An arginine in a loop near the end of a helix sets the character of this site. It is one of several on the same face of the target, so a binder meets a strongly positive surface with a small greasy patch beside it. The target is an EVE domain-containing protein from Streptosporangiales, and the binder is a 63-residue minibinder.

Target: MWIVKEPSSYLLILGDRQAIAWVLREQRMAFPPTSRSEIAQVRPGDELLIYTTRGAYRNPTRDRGRVIGRAVVTSDVRPLDEPVRIAGREYPTGCNLRVDQLVPWGSGVELQPLVARLDAFPNPAAWSIMLRRALLRLSAKDAALLWERLASLSGGLSVNLPGYLAQDRPPATHASRGTC

Starting design: SILDEIRRFIRYLMEAFPEGDEESDRRLMEEMERAAREFAARGAGELFKRQFGANFESIDFPR

The two are predicted to dock like this:
């Protein structure tokens, strides 16, 4: 008897503009030393819905947390020979991915209005606590709900990528602050 | 003001639970729910919940 394991879906949660640009440019993701069950469970073929947090571009009064794209995991998670360093943080494990959908910069599927309809957020009033991880498991229903909204906004990766890479530029005249 | 109390308490929670893992997230959720009930008794439950969600996502999380 043939047992076909269906791909799992995850929200890939990115909280910093440099991390967002790195993920999209390098087609990789990397994880902090803190272990989470989701990181240990992810496998090649799994789906990622790429989420950027409200504070990722350091303008939370205007910005929104949004799903901006979709990717497929293309390698196992493994320790890296050299840890990745982004925005003053070190990421000793990671894997490869392939981004196949990306919305124009400044657009995307806002998450907050949807949290009461998503299995991933059992307590909608405290939904943002669930974002304190790199990967959040999505049910098949959750993934479908988010995808149906994302698909209408998506365009080609090559067309939309430059807008995200432009956001990686550090301020020319100001010291960067990495805390809230 | 009660808004100032809410913001200070949210900041306290951020500082008390600086790293996310399953146990600390569960404890944080319990503390958030307890605070929401306490602020609700003062007519500010919905205000607390709105402030919590908005402010907590602004935290820079590990990727």
């Amino acid at each position: 008897m043939w047992i076909v394991k269906e791909p799992s879906s995850y929200l890939l949660i990115l909280g910093d503009r440099q991390a967002i640009a790195w993920v999209l440019r390098e087609q990789r993701m990397a994880f902090p030393p803190t272990s989470r069950s989701e990181i240990a469970q992810v496998r090649p073929g799994d789906e990622l819905l790429i989420y950027t947090t409200r504070g990722a571009y350091r303008n939370p009064t205007r910005d929104r947390g949004r799903v901006i794209g979709r990717a497929v995991v293309t390698s196992d998670v493994r320790p890296l020979d050299e840890p990745v360093r982004i925005a003053g943080r070190e990421y000793p494990t990671g894997c490869n991915l392939r981004v196949d959908q990306l919305v124009p910069w400044g657009s995307g599927v806002e998450l907050q209005p949807l949290v009461a309809r998503l299995d991933a957020f059992p307590n909608p009033a405290a939904w943002s606590i669930m974002l304190r991880r790199a990967l959040l498991r999505l049910s098949a229903k959750d993934a479908a709900l988010l995808w149906e909204r994302l698909a209408s906004l998506s365009g080609g990766l090559s067309v939309n990528l430059p807008g995200y890479l432009a956001q990686d530029r550090p301020p020319a005249t100001h010291a960067s602050r990495g805390t809230c | 003001s009660i808004l100032d109390e809410i913001r200070r308490f949210i900041r306290y929670l951020m500082e008390a639970f600086p790293e996310g893992d399953e146990e600390s997230d569960r404890r944080l959720m319990e503390e958030m729910e307890r605070a929401a009930r306490e602020f609700a008794a003062r007519g500010a439950g919905e205000l607390f919940k709105r402030q919590f969600g908005a402010n907590f996502e602004s935290i820079d999380f590990p990727r």

The arginine is target Arg132, and Arg36 and Arg133 lie close by. In the starting model, binder Asp25, on helix 2, forms salt bridges with all three, while the backbones of binder Phe17 and Glu19 hydrogen-bond to Arg132. Next to this charged area, binder Leu28, Met29, Met32 and Phe52 pack against target Ala125, Ala126 and Ile129. At the far end of the interface, binder Glu57, on helix 3, reaches target Tyr51, Thr53 and Arg54.

Everything below, structures and binding changes alike, is a computational model's prediction and not an observation. Each substitution is made on the working design, which changes only when a variant is predicted to bind better.

## Trial 1: p.Ser58Thr

The first variant is p.Ser58Thr, near the end of helix 3. It is predicted to improve binding and becomes the working design. Ser58 only grazes target Gly55 and Pro60, and Thr58 keeps no lasting contact of its own. The one gain is next door, where binder Glu57 now packs against target Tyr51. That may contribute, but the contacts explain the result only weakly.

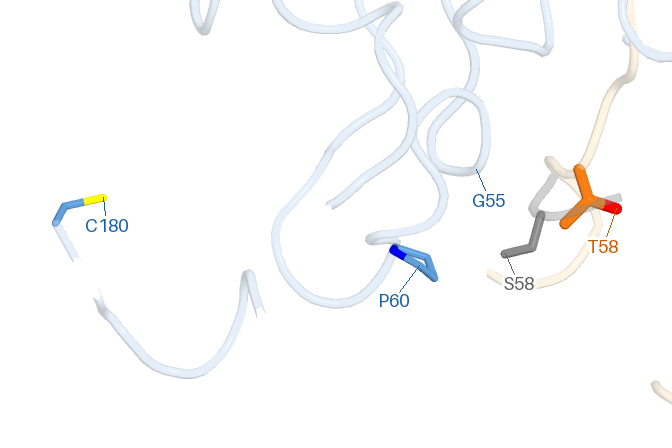
Close-up of p.Ser58Thr, with the old side chain in gray, the new one in orange and target residues Gly55, Pro60 and Cys180 in blue. Each close-up shows one of several predicted models, with close polar atoms joined by dashes; some don't hold up in repeat predictions, and the text doesn't count them.

## Trial 2: p.Gly53Asn

Next comes p.Gly53Asn, also on helix 3. This variant is a poorer predicted binder, and the working design stays as it is. The backbone of Gly53 hydrogen-bonds to target Ser128; Asn53 has no stable contact with the target. The binder also sits differently on the surface, so the result probably reflects the whole changed placement more than asparagine's own chemistry.

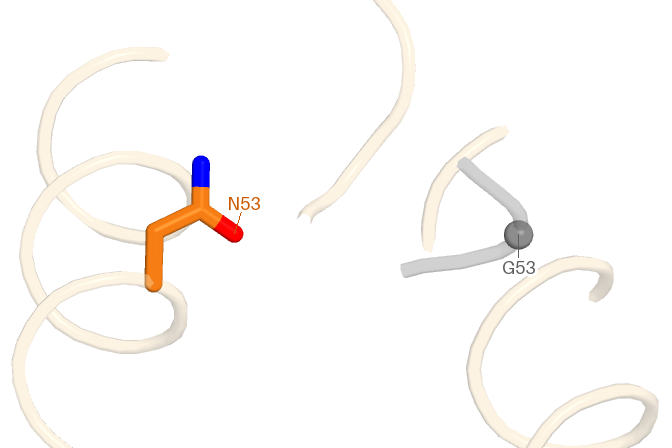
Close-up of p.Gly53Asn, with the old binder laid onto the new pose and no target residue close enough to be drawn.

## Trial 3: p.Gly20Asp

In p.Gly20Asp, the substitution falls in the loop before helix 2. The variant scores far below the working design and is dropped. Gly20 lies lightly against target Arg36 and Arg132, where an acidic side chain might look welcome. The model, however, finds no placement it can trust, so no new contact can be read. Perhaps there is little room here for any side chain.

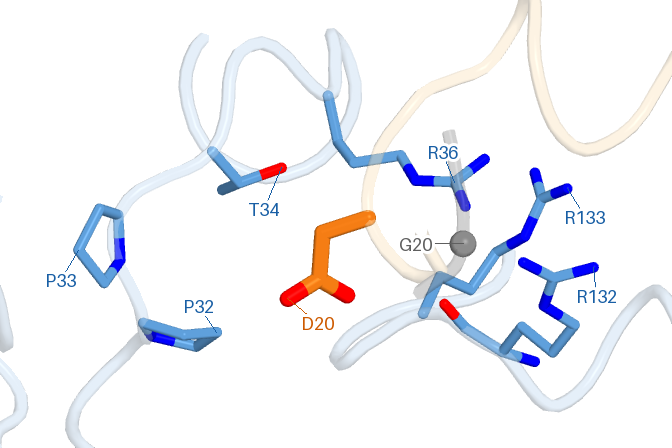
Close-up of p.Gly20Asp with target residues Pro32, Pro33, Thr34, Arg36, Arg132 and Arg133.

## Trial 4: p.Pro62Leu

The variant p.Pro62Leu alters the tail that follows helix 3. Its predicted binding is essentially unchanged, so the working design remains in place. Pro62 makes only passing contact with target Ile13 and Pro32, and Leu62 holds on to neither. Elsewhere, binder Met32 picks up packing on target Ala125. One nonpolar residue replaces another at the edge of the interface, which may be why so little changes.

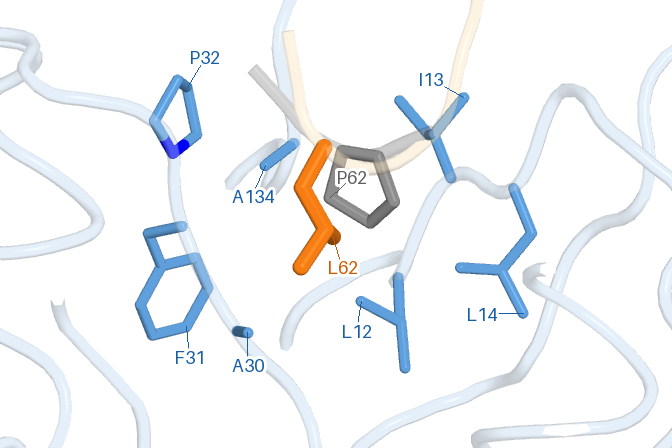
Close-up of p.Pro62Leu with target residues Leu12, Ile13, Leu14, Ala30, Phe31, Pro32 and Ala134.

## Trial 5: p.Gly20Trp

The loop before helix 2 is changed again, this time by p.Gly20Trp. The variant is a far poorer predicted binder and is not kept. Glycine's slight contact with target Arg36 and Arg132 gives way to a model too uncertain to interpret. Tryptophan is the bulkiest side chain available, and its size is a plausible problem at a position where glycine leaves the most space.

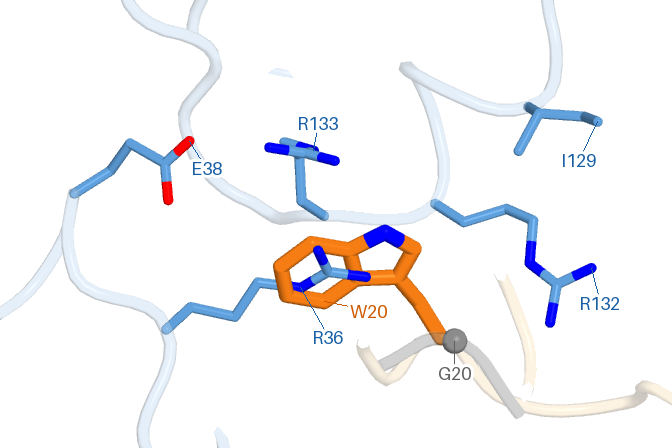
Close-up of p.Gly20Trp, laid onto the earlier design's pose, with target residues Arg36, Glu38, Ile129, Arg132 and Arg133.

## Trial 6: p.Met32Phe

On helix 2, p.Met32Phe exchanges a flexible nonpolar side chain for an aromatic one. This variant scores above the working design and replaces it. Met32 packs against target Ala126, whereas Phe32 covers both Ala125 and Ala126. A broad aromatic ring probably suits these two small, nonpolar residues, since it can fill space that their own short side chains leave open.

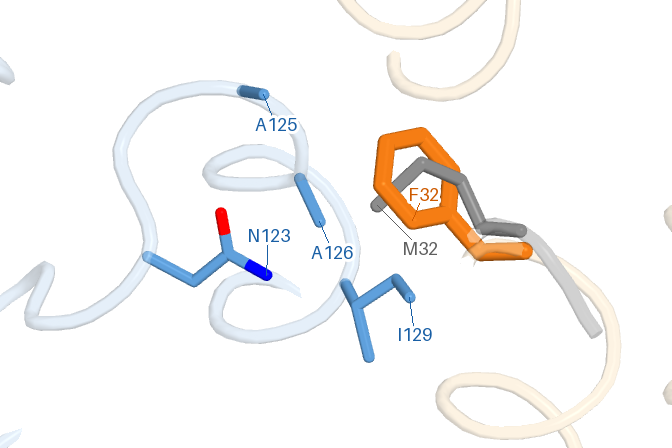
Close-up of p.Met32Phe with target residues Asn123, Ala125, Ala126 and Ile129.

## Trial 7: p.Asp21Ser

With p.Asp21Ser, the loop before helix 2 loses an acidic side chain. Binding is predicted to be heavily impaired, and the substitution is not carried forward. Asp21 only skims target Arg36, and Ser21 has no durable contact. The binder also shifts: Glu19 loses its backbone hydrogen bond to Arg132, and Glu57 loses its hydrogen bond to Tyr51 and its packing on Thr53. Removing a negative charge near the arginines is a likely contributor.

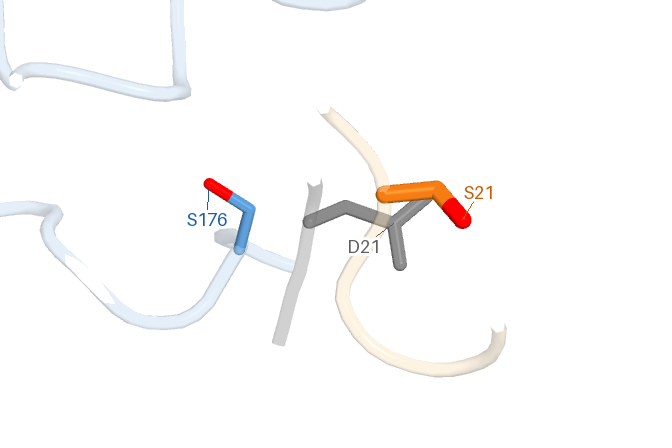
Close-up of p.Asp21Ser, with the old binder laid onto the new pose and target residue Ser176 shown.

## Trial 8: p.Phe32Gln

Position 32 on helix 2 is revisited in p.Phe32Gln. The variant falls far below the working design, which keeps its phenylalanine. Phe32 packs on target Ala125 and Ala126; with Gln32, the predicted complex is not reliable enough to show what takes its place. A polar side chain is presumably a poor match for this nonpolar patch.

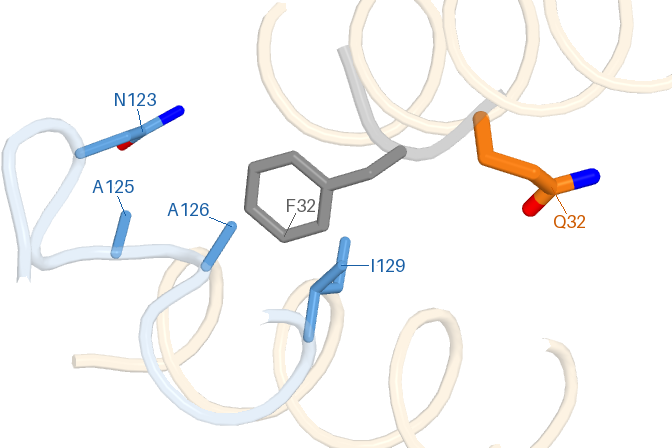
Close-up of p.Phe32Gln, laid onto the earlier design's pose, with target residues Asn123, Ala125, Ala126 and Ile129.

## Trial 9: p.Phe32Gly

The same position is stripped of its side chain in p.Phe32Gly. Here too the predicted loss is large, and the working design is retained. The phenylalanine's packing on target Ala125 and Ala126 has nothing to replace it, and the model cannot settle on how the binder sits. The simplest inference is that the patch needs a side chain to cover it.

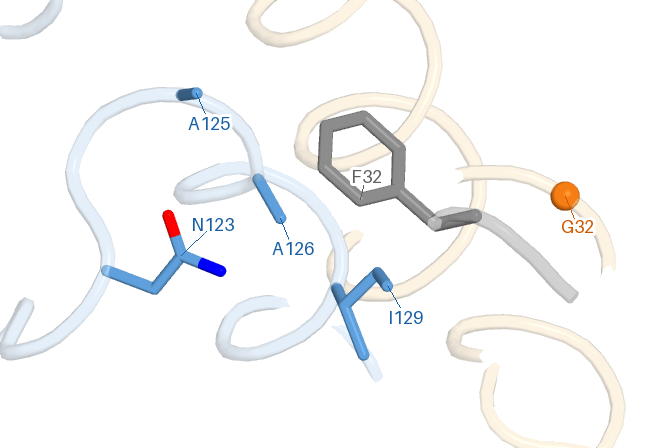
Close-up of p.Phe32Gly, laid onto the earlier design's pose, with target residues Asn123, Ala125, Ala126 and Ile129.

## Trial 10: p.Asp25Ser

The substitution p.Asp25Ser lies on helix 2, opposite the arginines. It makes a far poorer predicted binder and is rejected. Asp25 forms salt bridges with target Arg36, Arg132 and Arg133 and packs on Ile129; Ser25 merely brushes Arg133. Glu19's backbone hydrogen bond to Arg132 and Leu28's packing on that residue disappear as well. An uncharged serine cannot pair with three positive charges, which probably accounts for much of the drop.

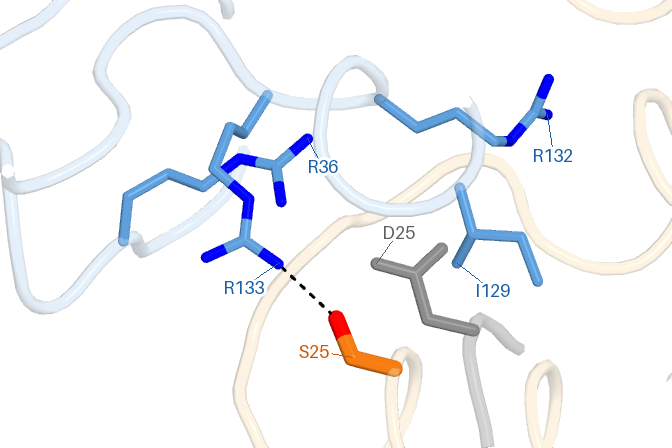
Close-up of p.Asp25Ser with target residues Arg36, Ile129, Arg132 and Arg133.

## Trial 11: p.Glu22Ser

At the start of helix 2, p.Glu22Ser replaces another acidic residue. The variant is predicted to bind much more weakly, so Glu22 stays. Glu22 forms a salt bridge with target Arg36, although it also sits near the like-charged Glu38. Serine removes that unfavorable pairing but gives up the salt bridge too, and the modelled complex becomes untrustworthy. Losing the attraction to Arg36 seems to matter more.

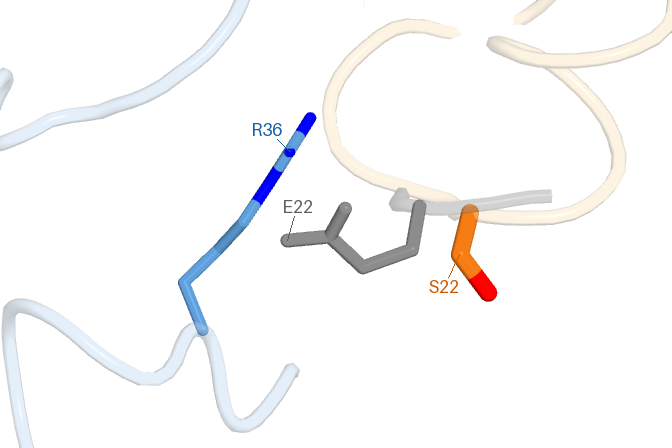
Close-up of p.Glu22Ser, laid onto the earlier design's pose, with target residue Arg36.

## Trial 12: p.Phe32Leu

In p.Phe32Leu, helix 2 keeps a nonpolar side chain at position 32 but loses the aromatic ring. The variant scores far below the working design and is set aside. Phe32 packs on target Ala125 and Ala126, while Leu32 packs on Ala126 and Ile129 in a different overall pose. Being nonpolar is evidently not enough in the model; leucine's smaller size and lack of a ring may explain why.

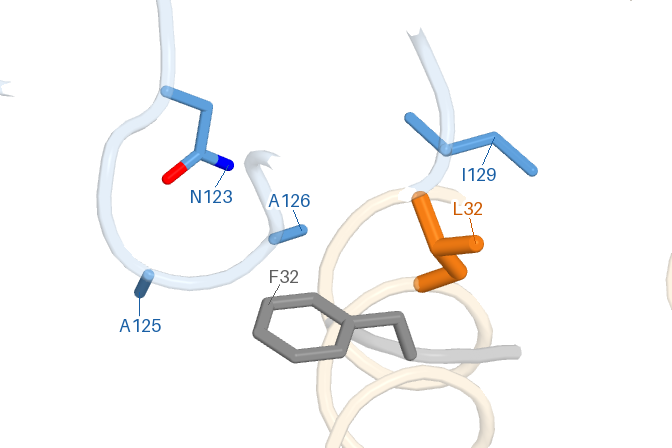
Close-up of p.Phe32Leu with target residues Asn123, Ala125, Ala126 and Ile129.

## Trial 13: p.Asp21Ala

The loop residue before helix 2 changes once more in p.Asp21Ala. Predicted binding suffers badly, and the working design keeps Asp21. That aspartate has only a slight contact with target Arg36, and with Ala21 the model offers no dependable arrangement. Like serine at this position, alanine lacks the negative charge, a shared feature that may underlie both results, though the direct contact is too small to explain their size.

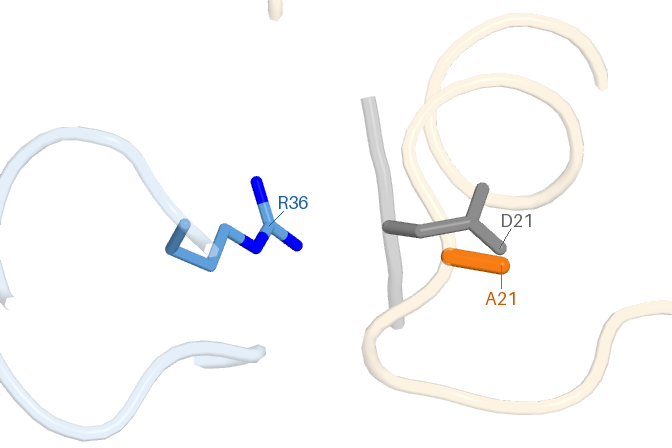
Close-up of p.Asp21Ala, laid onto the earlier design's pose, with target residue Arg36.

## Trial 14: p.Gly53Asn

Helix 3 receives p.Gly53Asn again, now with Phe32 rather than Met32 in the background. This time the variant is a far better predicted binder and becomes the working design. Gly53 just touches target Trp127 and Ser128. Asn53 packs on both, and its side chain hydrogen-bonds to Ser128 and to the backbones of Ala125 and Ser128. Binder Glu57 gains a salt bridge with Arg54 but loses its contacts with Tyr51 and Thr53 and its hydrogen bond to Arg54's backbone. Asparagine's polar side chain probably helps by making hydrogen bonds that glycine cannot.

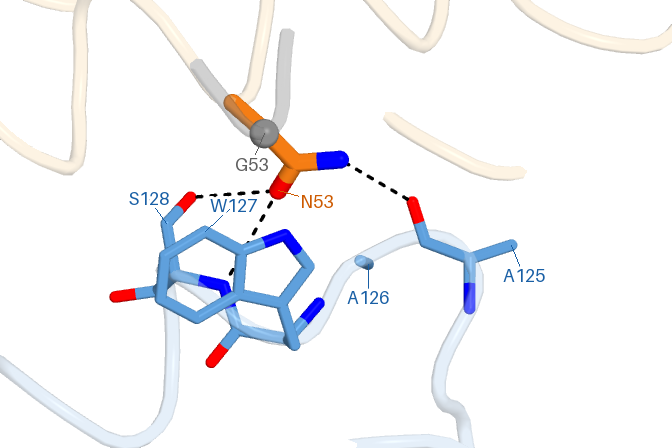
Close-up of p.Gly53Asn with target residues Ala125, Ala126, Trp127 and Ser128.

## Trial 15: p.Gly20Asp

The loop substitution p.Gly20Asp returns on the newer background. It is predicted to impair binding, and glycine is kept. This time the pose is readable: Asp20 forms a salt bridge with target Arg36, where Gly20 had only light contact with Arg36 and Arg132, and binder Glu33 gains a hydrogen bond to Asn123. These added contacts do not explain the decline. A hidden cost of placing any side chain here remains possible.

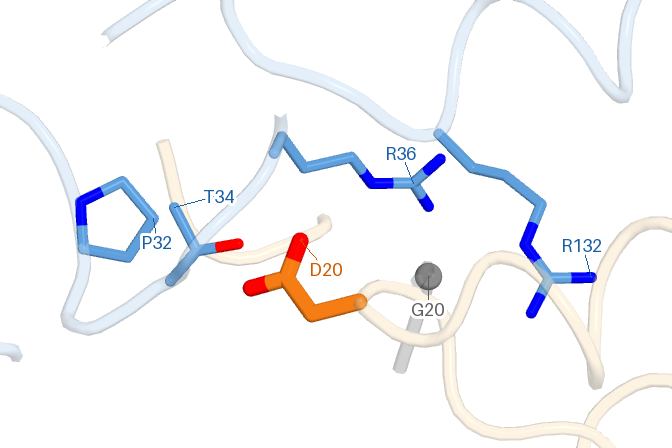
Close-up of p.Gly20Asp with target residues Pro32, Thr34, Arg36 and Arg132.

## Trial 16: p.Ala54Glu

On helix 3, p.Ala54Glu puts a negative charge near target Arg54. The variant scores level with the working design, which is left unchanged. Binder Ala54 makes a backbone hydrogen bond to Arg54, but Glu54 has only slight contact with it. Packing by Lys49 on Ala125 and by Thr58 on Arg54 is also lost. Attraction between opposite charges might offset these losses, though no salt bridge appears in the model.

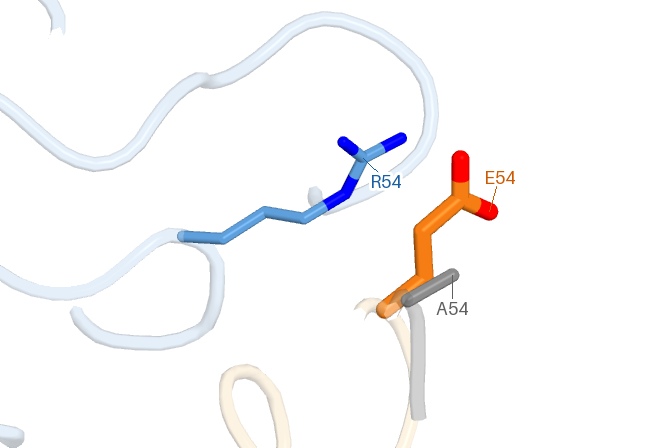
Close-up of p.Ala54Glu with target residue Arg54.

## Trial 17: p.Glu22Arg

At the start of helix 2, p.Glu22Arg reverses the charge. The predicted loss is large, and the substitution goes no further. Glu22's salt bridge with target Arg36 outweighs, it seems, its awkward closeness to Glu38. Arg22 would bring a positive charge toward Arg36, and repulsion is the likely difficulty, although the model gives no firm pose in which to see it.

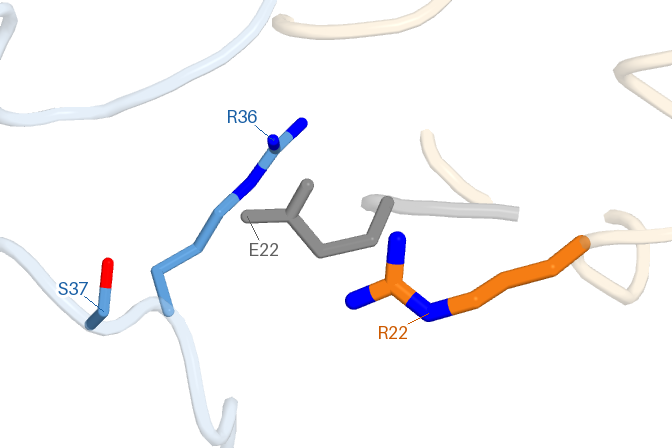
Close-up of p.Glu22Arg, laid onto the earlier design's pose, with target residues Arg36 and Ser37.

## Trial 18: p.Glu19Asp

The variant p.Glu19Asp shortens an acidic side chain in the loop before helix 2. It is a far poorer predicted binder, and Glu19 is retained. The backbone hydrogen bond to target Arg132 survives. Around it, Asp25 and Phe52 lose packing on Ile129, and Asn53 trades packing on Ser128 for packing on Ala126; Phe52 also gains Ala126, and Glu57 a hydrogen bond to Tyr51. The charge is unchanged, so side-chain length may matter, but these mixed contacts do not account for so large a drop.

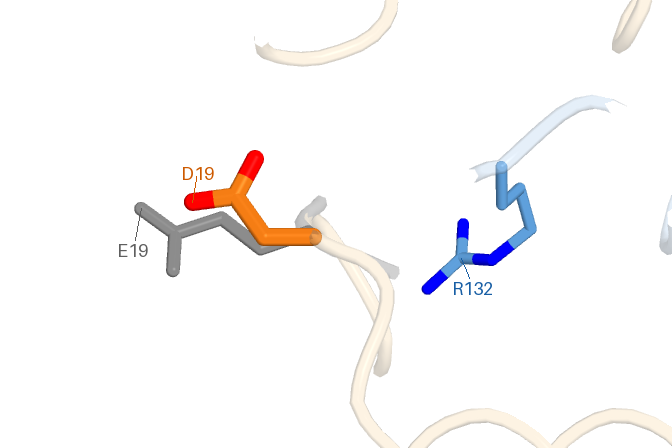
Close-up of p.Glu19Asp with target residue Arg132.

## The final design

The best predicted binder is the working design left after the last trial, p.Ser58Thr + p.Met32Phe + p.Gly53Asn. It scores far above the starting design.

Final design: SILDEIRRFIRYLMEAFPEGDEESDRRLMEEFERAAREFAARGAGELFKRQFNANFETIDFPR

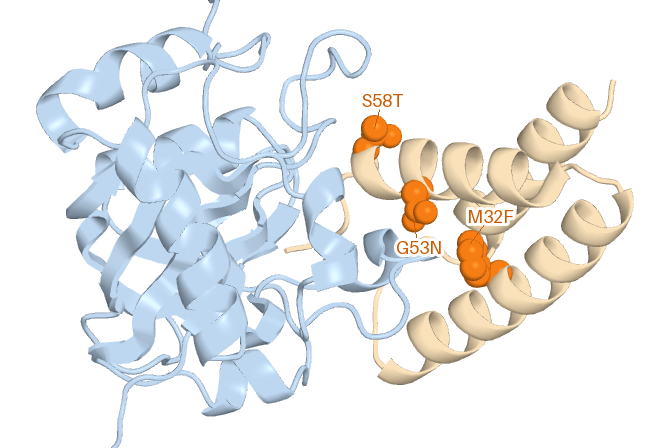
The whole final complex, with the target in pale blue, the binder in pale orange and the side chains that differ from the start as orange spheres.

## What this target wants from a binder

The predictions favor acidic side chains facing the arginines. Asp25 pairs with target Arg36, Arg132 and Arg133, and Glu22 with Arg36. Neutral replacements at either position cost a great deal, as does a positive one at 22. Asp21 also appears worth keeping, despite its slight contact. At position 19, glutamate is favored over the shorter aspartate, for reasons the contacts leave open.

Beside the charges, target Ala125 and Ala126 favor a large aromatic side chain at position 32. Phenylalanine is predicted to beat methionine, while glutamine, glycine and leucine all fare far worse. Leu28, Met29 and Phe52 extend this nonpolar contact toward Ile129, though none of them was varied.

At position 53, asparagine can hydrogen-bond with Ala125 and Ser128, but its benefit depends on context: it is predicted to hurt beside Met32 and to help greatly beside Phe32. It is therefore best judged together with position 32. Threonine at 58 is modestly supported, without a clear contact to explain it.

Position 20 is best left as glycine, since both aspartate and tryptophan lower the predicted ranking, even when aspartate gains a salt bridge. Positions 54 and 62 look more forgiving, judging by the single substitution tried at each. Above all, the predictions advise against giving up negative charge near the arginines or putting polar or undersized side chains over the alanine patch.